Researcher: The target, a bacterial four helix bundle protein, presents hydrophobic side chains among lysines, arginines and loops with exposed backbone. How does a binder cover the greasy parts while satisfying the polar groups beside them?

The target is: MTEGNKSKPITSFKDLVIWKTGKELAADIYRITQSFPQEERFGLTDQMRRTSVSIPSNIAEGFNRKYSTDYKKFLYMALGFCGELDTQLEIALMLRLTNPAQIQKVVEKISHESGMLRKLLEKIEASIKERKGLKQKTSFEAPGASPDQT

The starting minibinder is: ELYLMAVYFLQDPDGNEFLVFIYQDDDGDYGARVMPVDPDTKVSYIATNVTRNSDGSFTYTAKEVDEEDLRRRR

Here is the predicted structure of the unmutated complex.
């Protein structure tokens, strides 16, 4: 229940665009693989579905970790699964299990998801490097920073 | 939907280290999440009064909170 307080902290991964996009991507993969031949049931159909579910699952797992170092690790795993899924789609195309028209939007969604994950990870990595370069700042102040602090 | 805008480093007076993630929602309002960097940290913060400056950076107020209160906000 959220009454009269518009400055609530962010406490749920379900509001994150990267998680919502990953969830939608998994649903898209289930739809695409539904038409795969039965002999792929324990092959690419199973592998692609597992990979696609792992993307939002790792985002959620990392978000629920207390420490940013753990969050970073799970985000890298989600990014890795994006690359794995992209590869599996290429193989499915090569084997003619699907076609470019059926997967065009999914390919774009994987690219978008990967881009968002990379940008988040880049900002995390930059903040960690800035921390090591800014050891000289030892007193607490109300935070406020320009984009160019280095 | 929440869109990532920035990630900042924050160190409190006792030397505890945090990352602050700034997001914008669909209404254009800003929010933040504060995560300790590593396991030695026993204090928790939320960020309030998140505003965007004319140079594109963000200003926020870090407020110490009880971990029990933070869990109840989930």
């Amino acid at each position: 229940m959220t009454e009269g307080n518009k400055s609530k902290p962010i406490t749920s991964f379900k509001d994150l665009v990267i998680w919502k996009t990953g969830k939608e991507l998994a649903a898209d993969i289930y739809r695409i693989t539904q038409s795969f031949p039965q002999e792929e049931r324990f092959g690419l159909t199973d592998q692609m579905r597992r990979t696609s579910v792992s993307i939002p699952s790792n985002i959620a797992e990392g978000f629920n970790r207390k420490y940013s170092t753990d969050y970073k690790k799970f985000l890298y795993m989600a990014l890795g699964f994006c690359g794995e899924l992209d590869t599996q789609l290429e193989i499915a195309l090569m084997l003619r299990l699907t076609n470019p028209a059926q997967i065009q939007k999914v390919v774009e969604k994987i690219s978008h998801e990967s881009g968002m994950l990379r940008k988040l990870l880049e900002k995390i990595e930059a903040s960690i490097k800035e921390r090591k370069g800014l050891k000289q700042k030892t007193s607490f102040e109300a935070p406020g920073a320009s984009p160019d602090q280095t | 939907e929440l869109y990532l805008m920035a990630v900042y480093f924050l160190q409190d007076p006792d030397g505890n280290e945090f990352l602050v993630f700034i997001y914008q929602d669909d209404d254009g309002d800003y929010g933040a999440r504060v995560m300790p960097v590593d396991p030695d940290t026993k204090v928790s913060y939320i960020a309030t009064n998140v505003t965007r400056n004319s140079d594109g950076s963000f200003t926020y107020t870090a407020k110490e909170v009880d971990e029990e209160d933070l869990r109840r906000r989930r």

Modeller: Structures and outcomes here are computed, with every verdict resting on how a predicted interface scores rather than on measurement. Each mutant is made from the template, the best binder so far, and compared with it.

Researcher: What happens with binder Tyr23 to Val plus Met35 to Asn?

Modeller: Tyr23, on strand 2, rests against target Ile10 and Leu16, and Met35, on strand 3, against target Tyr67, Ser68 and Tyr71. The mutant scores far below the template, and no reliable binding arrangement emerges. Lost hydrophobic contact is the likely cause, though neither edit can be singled out.

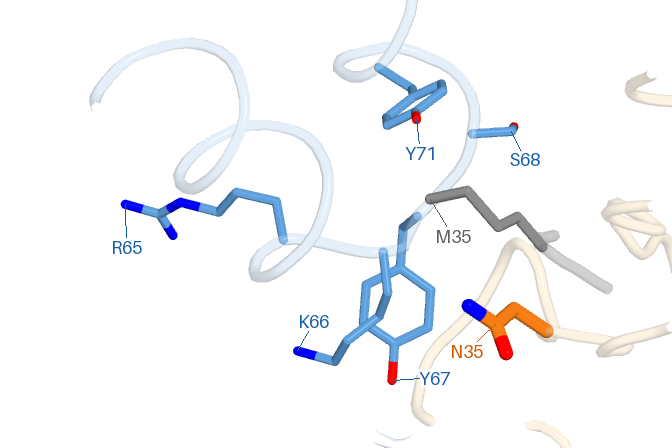
Met35 to Asn, with the old side chain gray, the new one orange, and target residues including Tyr67, Ser68 and Tyr71 blue. Throughout, dashed lines are the polar contacts of just the one model drawn; a bond that most other predictions lack is treated as absent in the text.

Researcher: And Tyr60 to Lys with Ala62 to Lys?

Modeller: Loop residue Tyr60 has no steady partner, while Ala62, on strand 7, touches target Phe140. The pair ranks worse. Neither lysine makes a lasting contact, and the binder shifts. Its Asp38 gains a salt bridge to target Arg131, but its Leu10 and Asp12 leave target Phe140, which may cost more.

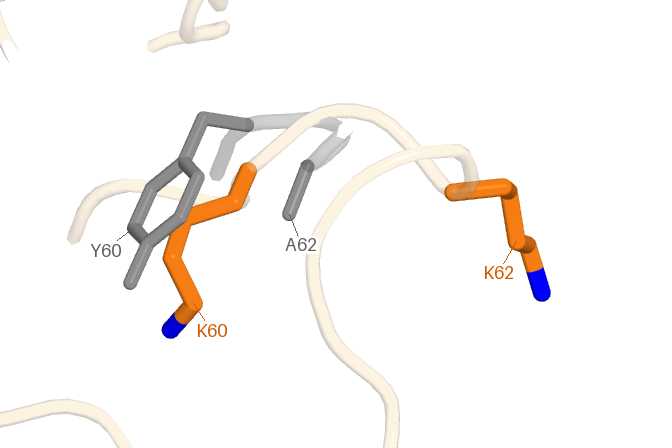
Ala62 to Lys and Tyr60 to Lys, with the old binder overlaid on the new pose.

Researcher: What about Pro36 to Phe?

Modeller: This strand 3 proline touches target Lys66 and Tyr67 and shares a backbone hydrogen bond with target Ser68. The edit is a predicted loss. Phenylalanine keeps those contacts, so they don't explain it; perhaps proline's rigidity helps.

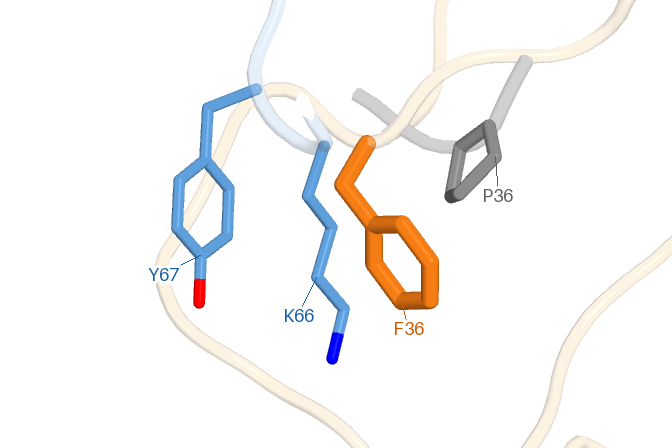
Pro36 to Phe beside target Lys66 and Tyr67.

Researcher: Arg74 to Lys?

Modeller: The binder's terminal arginine only grazes target Thr11 and Asn64. The mutant scores about level with the template and is set aside. Lysine keeps the charge and settles against target Thr11.

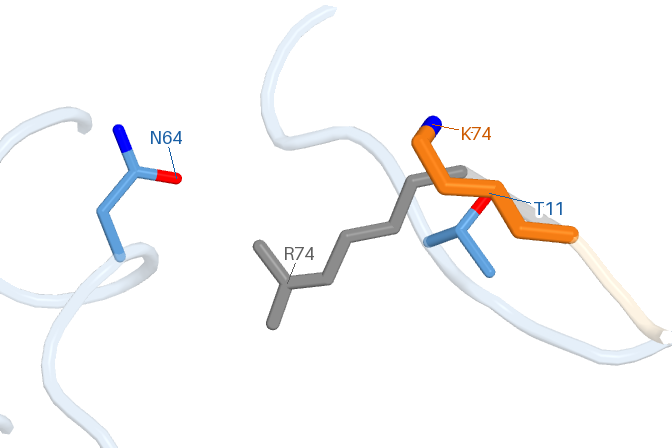
Arg74 to Lys near target Thr11 and Asn64.

Researcher: How does Met35 to Asp fare?

Modeller: Methionine covers target Tyr67, Ser68 and Tyr71, and this replacement ranks far worse. Aspartate touches target Lys66 instead. A short polar side chain probably cannot cover the aromatic patch, which also fits the asparagine mutant.

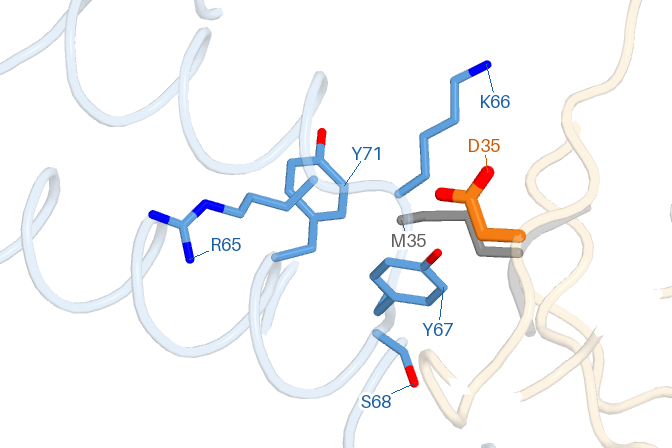
Met35 to Asp with target Lys66, Tyr67, Ser68 and Tyr71.

Researcher: Phe58 to Leu?

Modeller: Phe58, on strand 6, has no consistent target contact. The ranking hardly moves, and the template stays. Leucine makes no steady contact either.

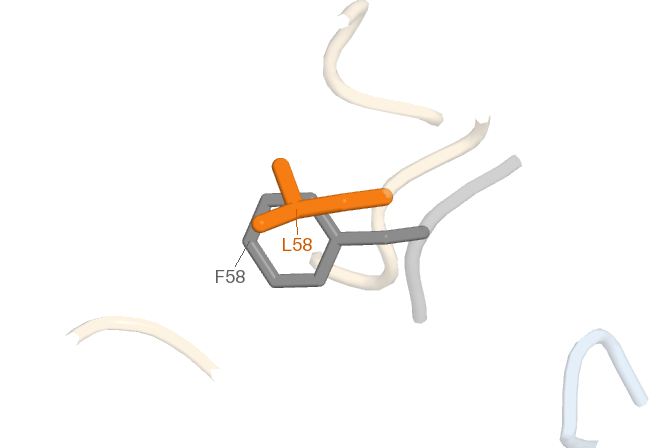
Phe58 to Leu, with no target residue close enough to draw.

Researcher: What does Pro39 to Glu do?

Modeller: This loop proline lies against target Tyr67. The mutant scores above the template and replaces it. Glutamate touches the same tyrosine, so contacts leave the gain unexplained, though negative charge may suit a target loop carrying Arg65 and Lys66.

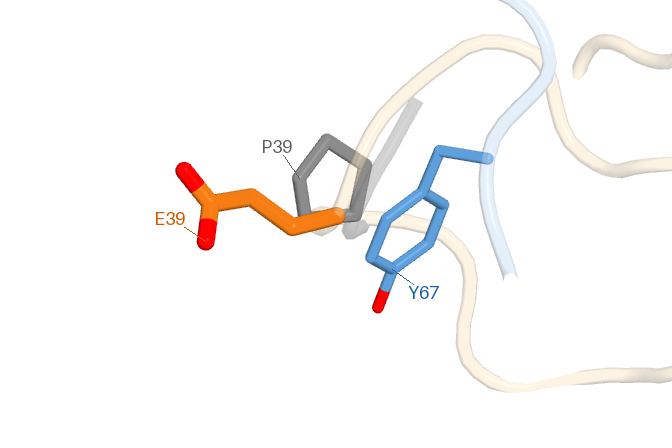
Pro39 to Glu beside target Tyr67.

Researcher: Arg33 to Tyr?

Modeller: From strand 3, Arg33 leans on target Phe63 and hydrogen-bonds to its backbone. Tyrosine is inferior by the score. It touches target Ile10 and Phe63 in a shifted pose, but apparently that cannot repay the missing hydrogen bond.

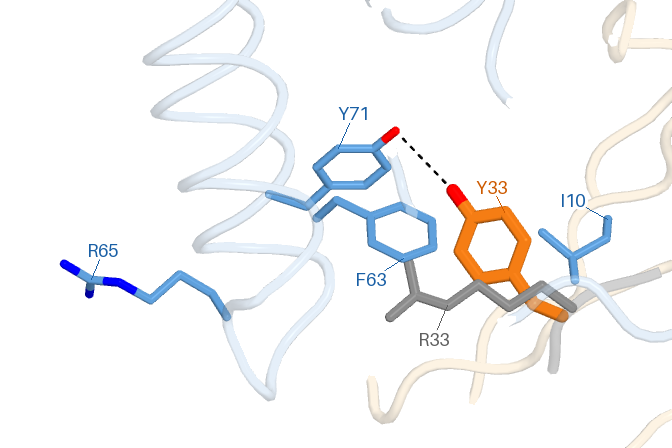
Arg33 to Tyr among target Ile10, Phe63, Arg65 and Tyr71.

Researcher: And Phe9 to Tyr?

Modeller: Phe9, on strand 1, sits against target Arg131. The score is essentially unchanged, so phenylalanine stays. Tyrosine also reaches target Ser127 and Leu134, without evident benefit.

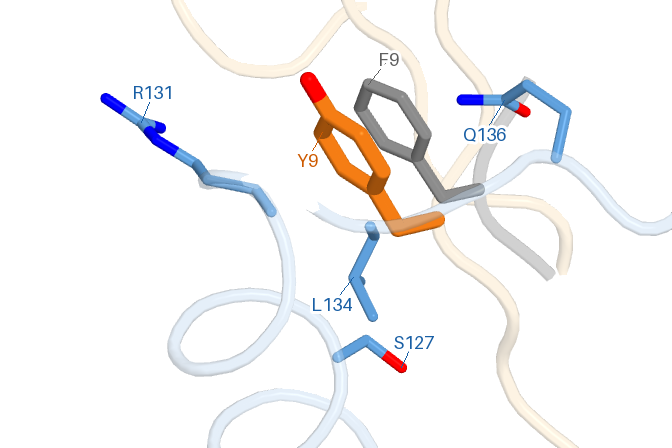
Phe9 to Tyr near target Ser127, Arg131 and Leu134.

Researcher: What comes of Glu17 to Trp?

Modeller: Glu17, on strand 2, forms a salt bridge with target Arg131. The predicted loss is large. Tryptophan still touches the arginine but cannot balance its charge, the likely problem. The pose also shifts, and binder Asp25 loses its bridge to target Lys8.

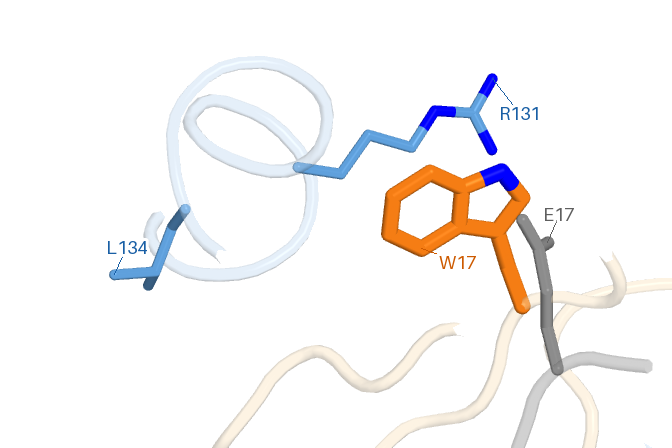
Glu17 to Trp beside target Arg131 and Leu134.

Researcher: Phe21 to Gln together with Tyr60 to Phe?

Modeller: Phe21, on strand 2, nestles among target Tyr71, Leu120 and Ile124, while Tyr60 skims target Ala145. This mutant ranks worse. Gln21 merely brushes target Tyr71, as Phe60 does target Ala142. Uncovering the hydrophobic cluster is plausibly responsible, but the edits aren't separated.

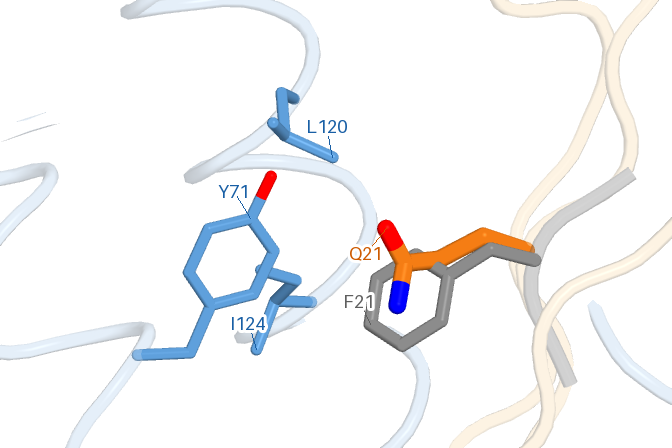
Phe21 to Gln with target Tyr71, Leu120 and Ile124.

Researcher: Thr48 to Tyr?

Modeller: On strand 4, Thr48 just reaches target Ser7. The mutant roughly ties with the template and isn't kept. Tyrosine finds no steady partner, suggesting a peripheral position.

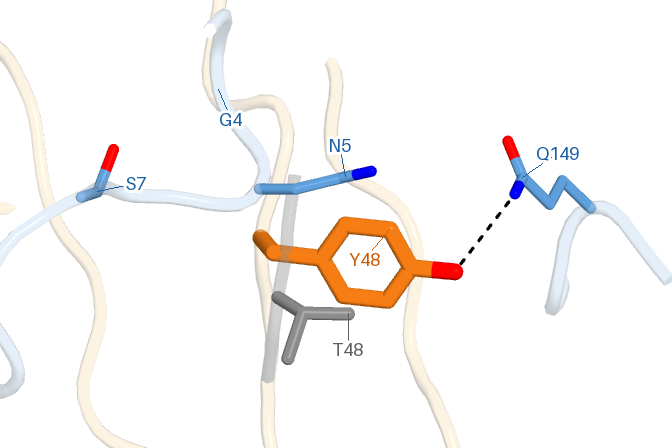
Thr48 to Tyr near target Gly4, Asn5 and Ser7.

Researcher: And Thr61 to Tyr?

Modeller: Thr61, on strand 7, contacts target Pro143. The mutant ranks about the same, so threonine remains. The binder shifts and the ring meets target Gly144, Ser146 and Pro147, perhaps offsetting contacts lost elsewhere.

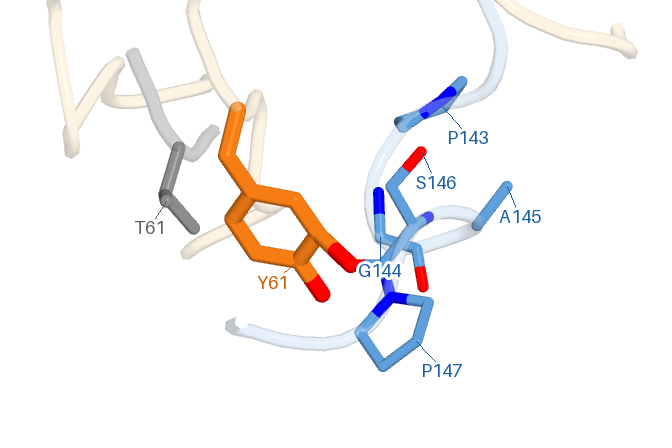
Thr61 to Tyr along target Pro143 through Pro147.

Researcher: What about Glu1 to Ala?

Modeller: The binder's first residue touches target Val17 and Lys20. Alanine is superior by the score and enters the template. It retains only the lysine contact, while binder Pro36 gains a hydrogen bond to target Ser68 and binder Asp25 loses its bridge to target Lys8. These mixed changes give no clear explanation.

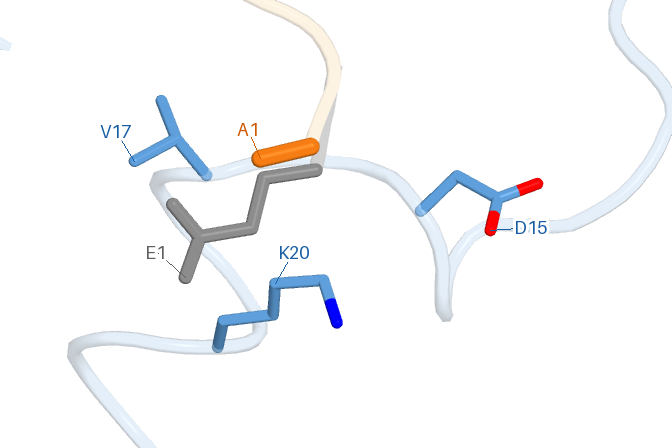
Glu1 to Ala near target Asp15, Val17 and Lys20.

Researcher: Phe21 to Trp?

Modeller: Phenylalanine contacts target Tyr71, Leu120 and Ile124. The mutant scores below the template. Tryptophan keeps those partners and hydrogen-bonds to target Ser68, but binder Val37 loses a bond to that serine. The larger ring may crowd a site that glutamine covers poorly.

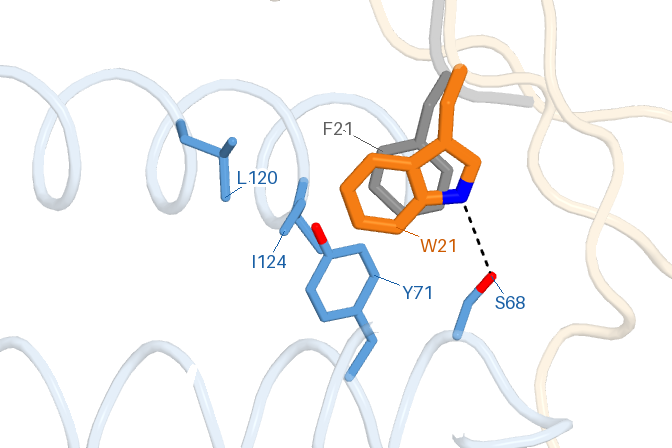
Phe21 to Trp among target Ser68, Tyr71, Leu120 and Ile124.

Researcher: How about Tyr8 to Glu with Thr48 to Val?

Modeller: Tyr8, on strand 1, grazes target Ser127, and Thr48 grazes target Ser7. Together the edits rank far worse. Both new residues make only faint contacts. The binder gains backbone bonds to target Lys8 and Ile10 but loses contacts with target Lys66, Ser68 and Thr69. Loosening at that patch may be the cost, with either edit possibly responsible.

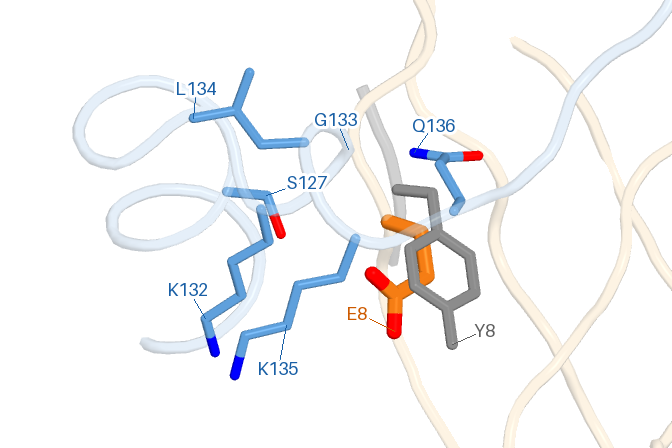
Tyr8 to Glu near target Ser127, Lys132 and Gln136.

Researcher: Ala6 to Asp with Val37 to Lys?

Modeller: Ala6, on strand 1, scarcely reaches target Lys123, and loop residue Val37 bonds through its backbone to target Ser68 and Thr69. The result is a predicted gain, and both edits join the template. Asp6 forms salt bridges with target Lys123 and Lys132, Lys37 keeps the backbone bonds, and binder Tyr8 and Phe9 engage target Lys132. The bridges are a plausible cause, though neither edit is tested alone.

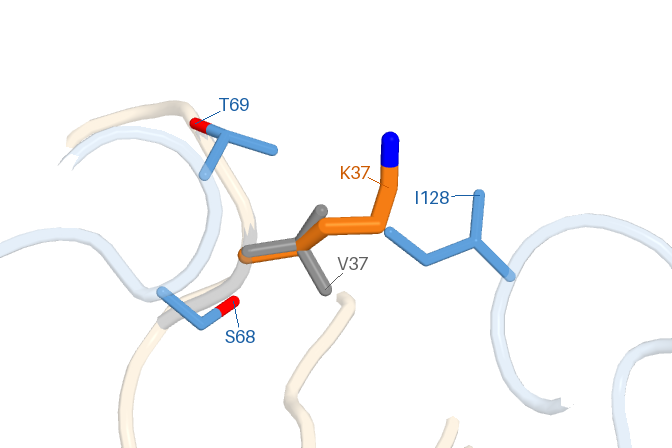
Val37 to Lys with target Ser68, Thr69 and Ile128.

Researcher: And Gln11 to Glu with Lys63 to Glu?

Modeller: Gln11, on strand 1, lightly touches target Arg131, Leu134 and Phe140; Lys63, on strand 7, rests on target Glu141. The score barely changes, and neither edit is kept. Glu11 forms a salt bridge with target Arg131, while Glu63 puts like charge near target Glu141, so the effects may cancel.

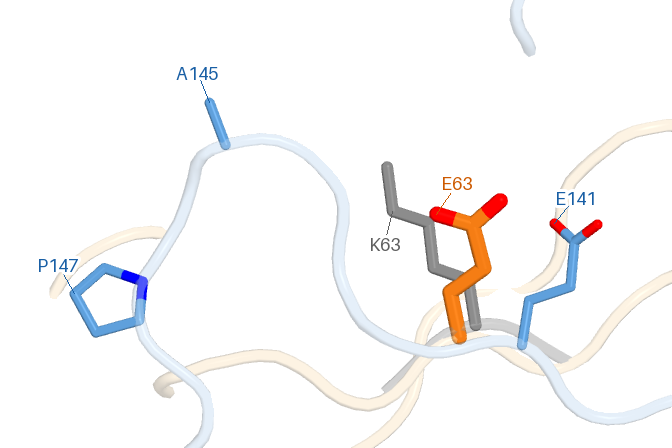
Lys63 to Glu near target Glu141, Ala145 and Pro147.

Researcher: Which design ranks highest overall?

Modeller: The one carrying Glu1 to Ala, Ala6 to Asp, Val37 to Lys and Pro39 to Glu. It scores far above the start, with a confidently predicted interface.

Its sequence is: ALYLMDVYFLQDPDGNEFLVFIYQDDDGDYGARVMPKDEDTKVSYIATNVTRNSDGSFTYTAKEVDEEDLRRRR

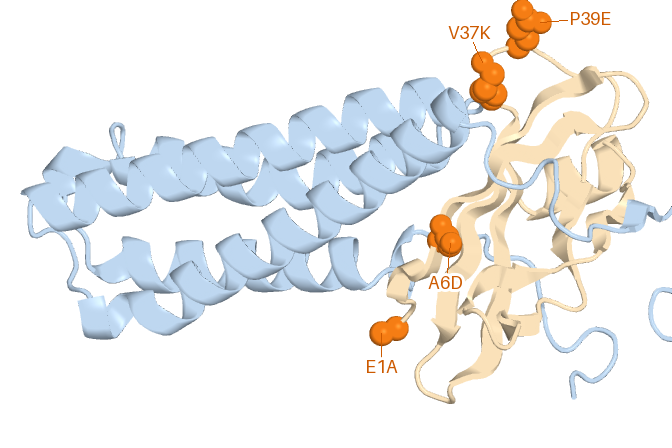
The final complex, with the target pale blue, the binder pale orange and side chains that differ from the start as orange spheres.

Researcher: So what does this target want from a binder?

Modeller: The predictions favor well-fitted hydrophobic side chains around target Tyr71: binder Phe21 reaching target Leu120 and Ile124, and binder Met35 reaching target Tyr67. In the model, binder Leu2 and Tyr23 also cover target Ile10 and Leu16, and binder Leu10 and Ala62 meet target Phe140.

Around these patches, the predictions favor acids facing the target's basic residues, with binder Glu17 at target Arg131 and probably binder Asp6 at target Lys123 and Lys132. They also favor keeping binder Arg33 bonded to the backbone of target Phe63, and the binder's backbone at positions 36 and 37 against target Ser68 and Thr69.

They argue against short polar residues at binder position 35 and against bulkier aromatics at 17, 21, 33 or 36. Glutamine at 21 and lysines at 60 and 62 are also suspect, though seen only in paired edits. Extra contacts alone do not ensure a predicted gain.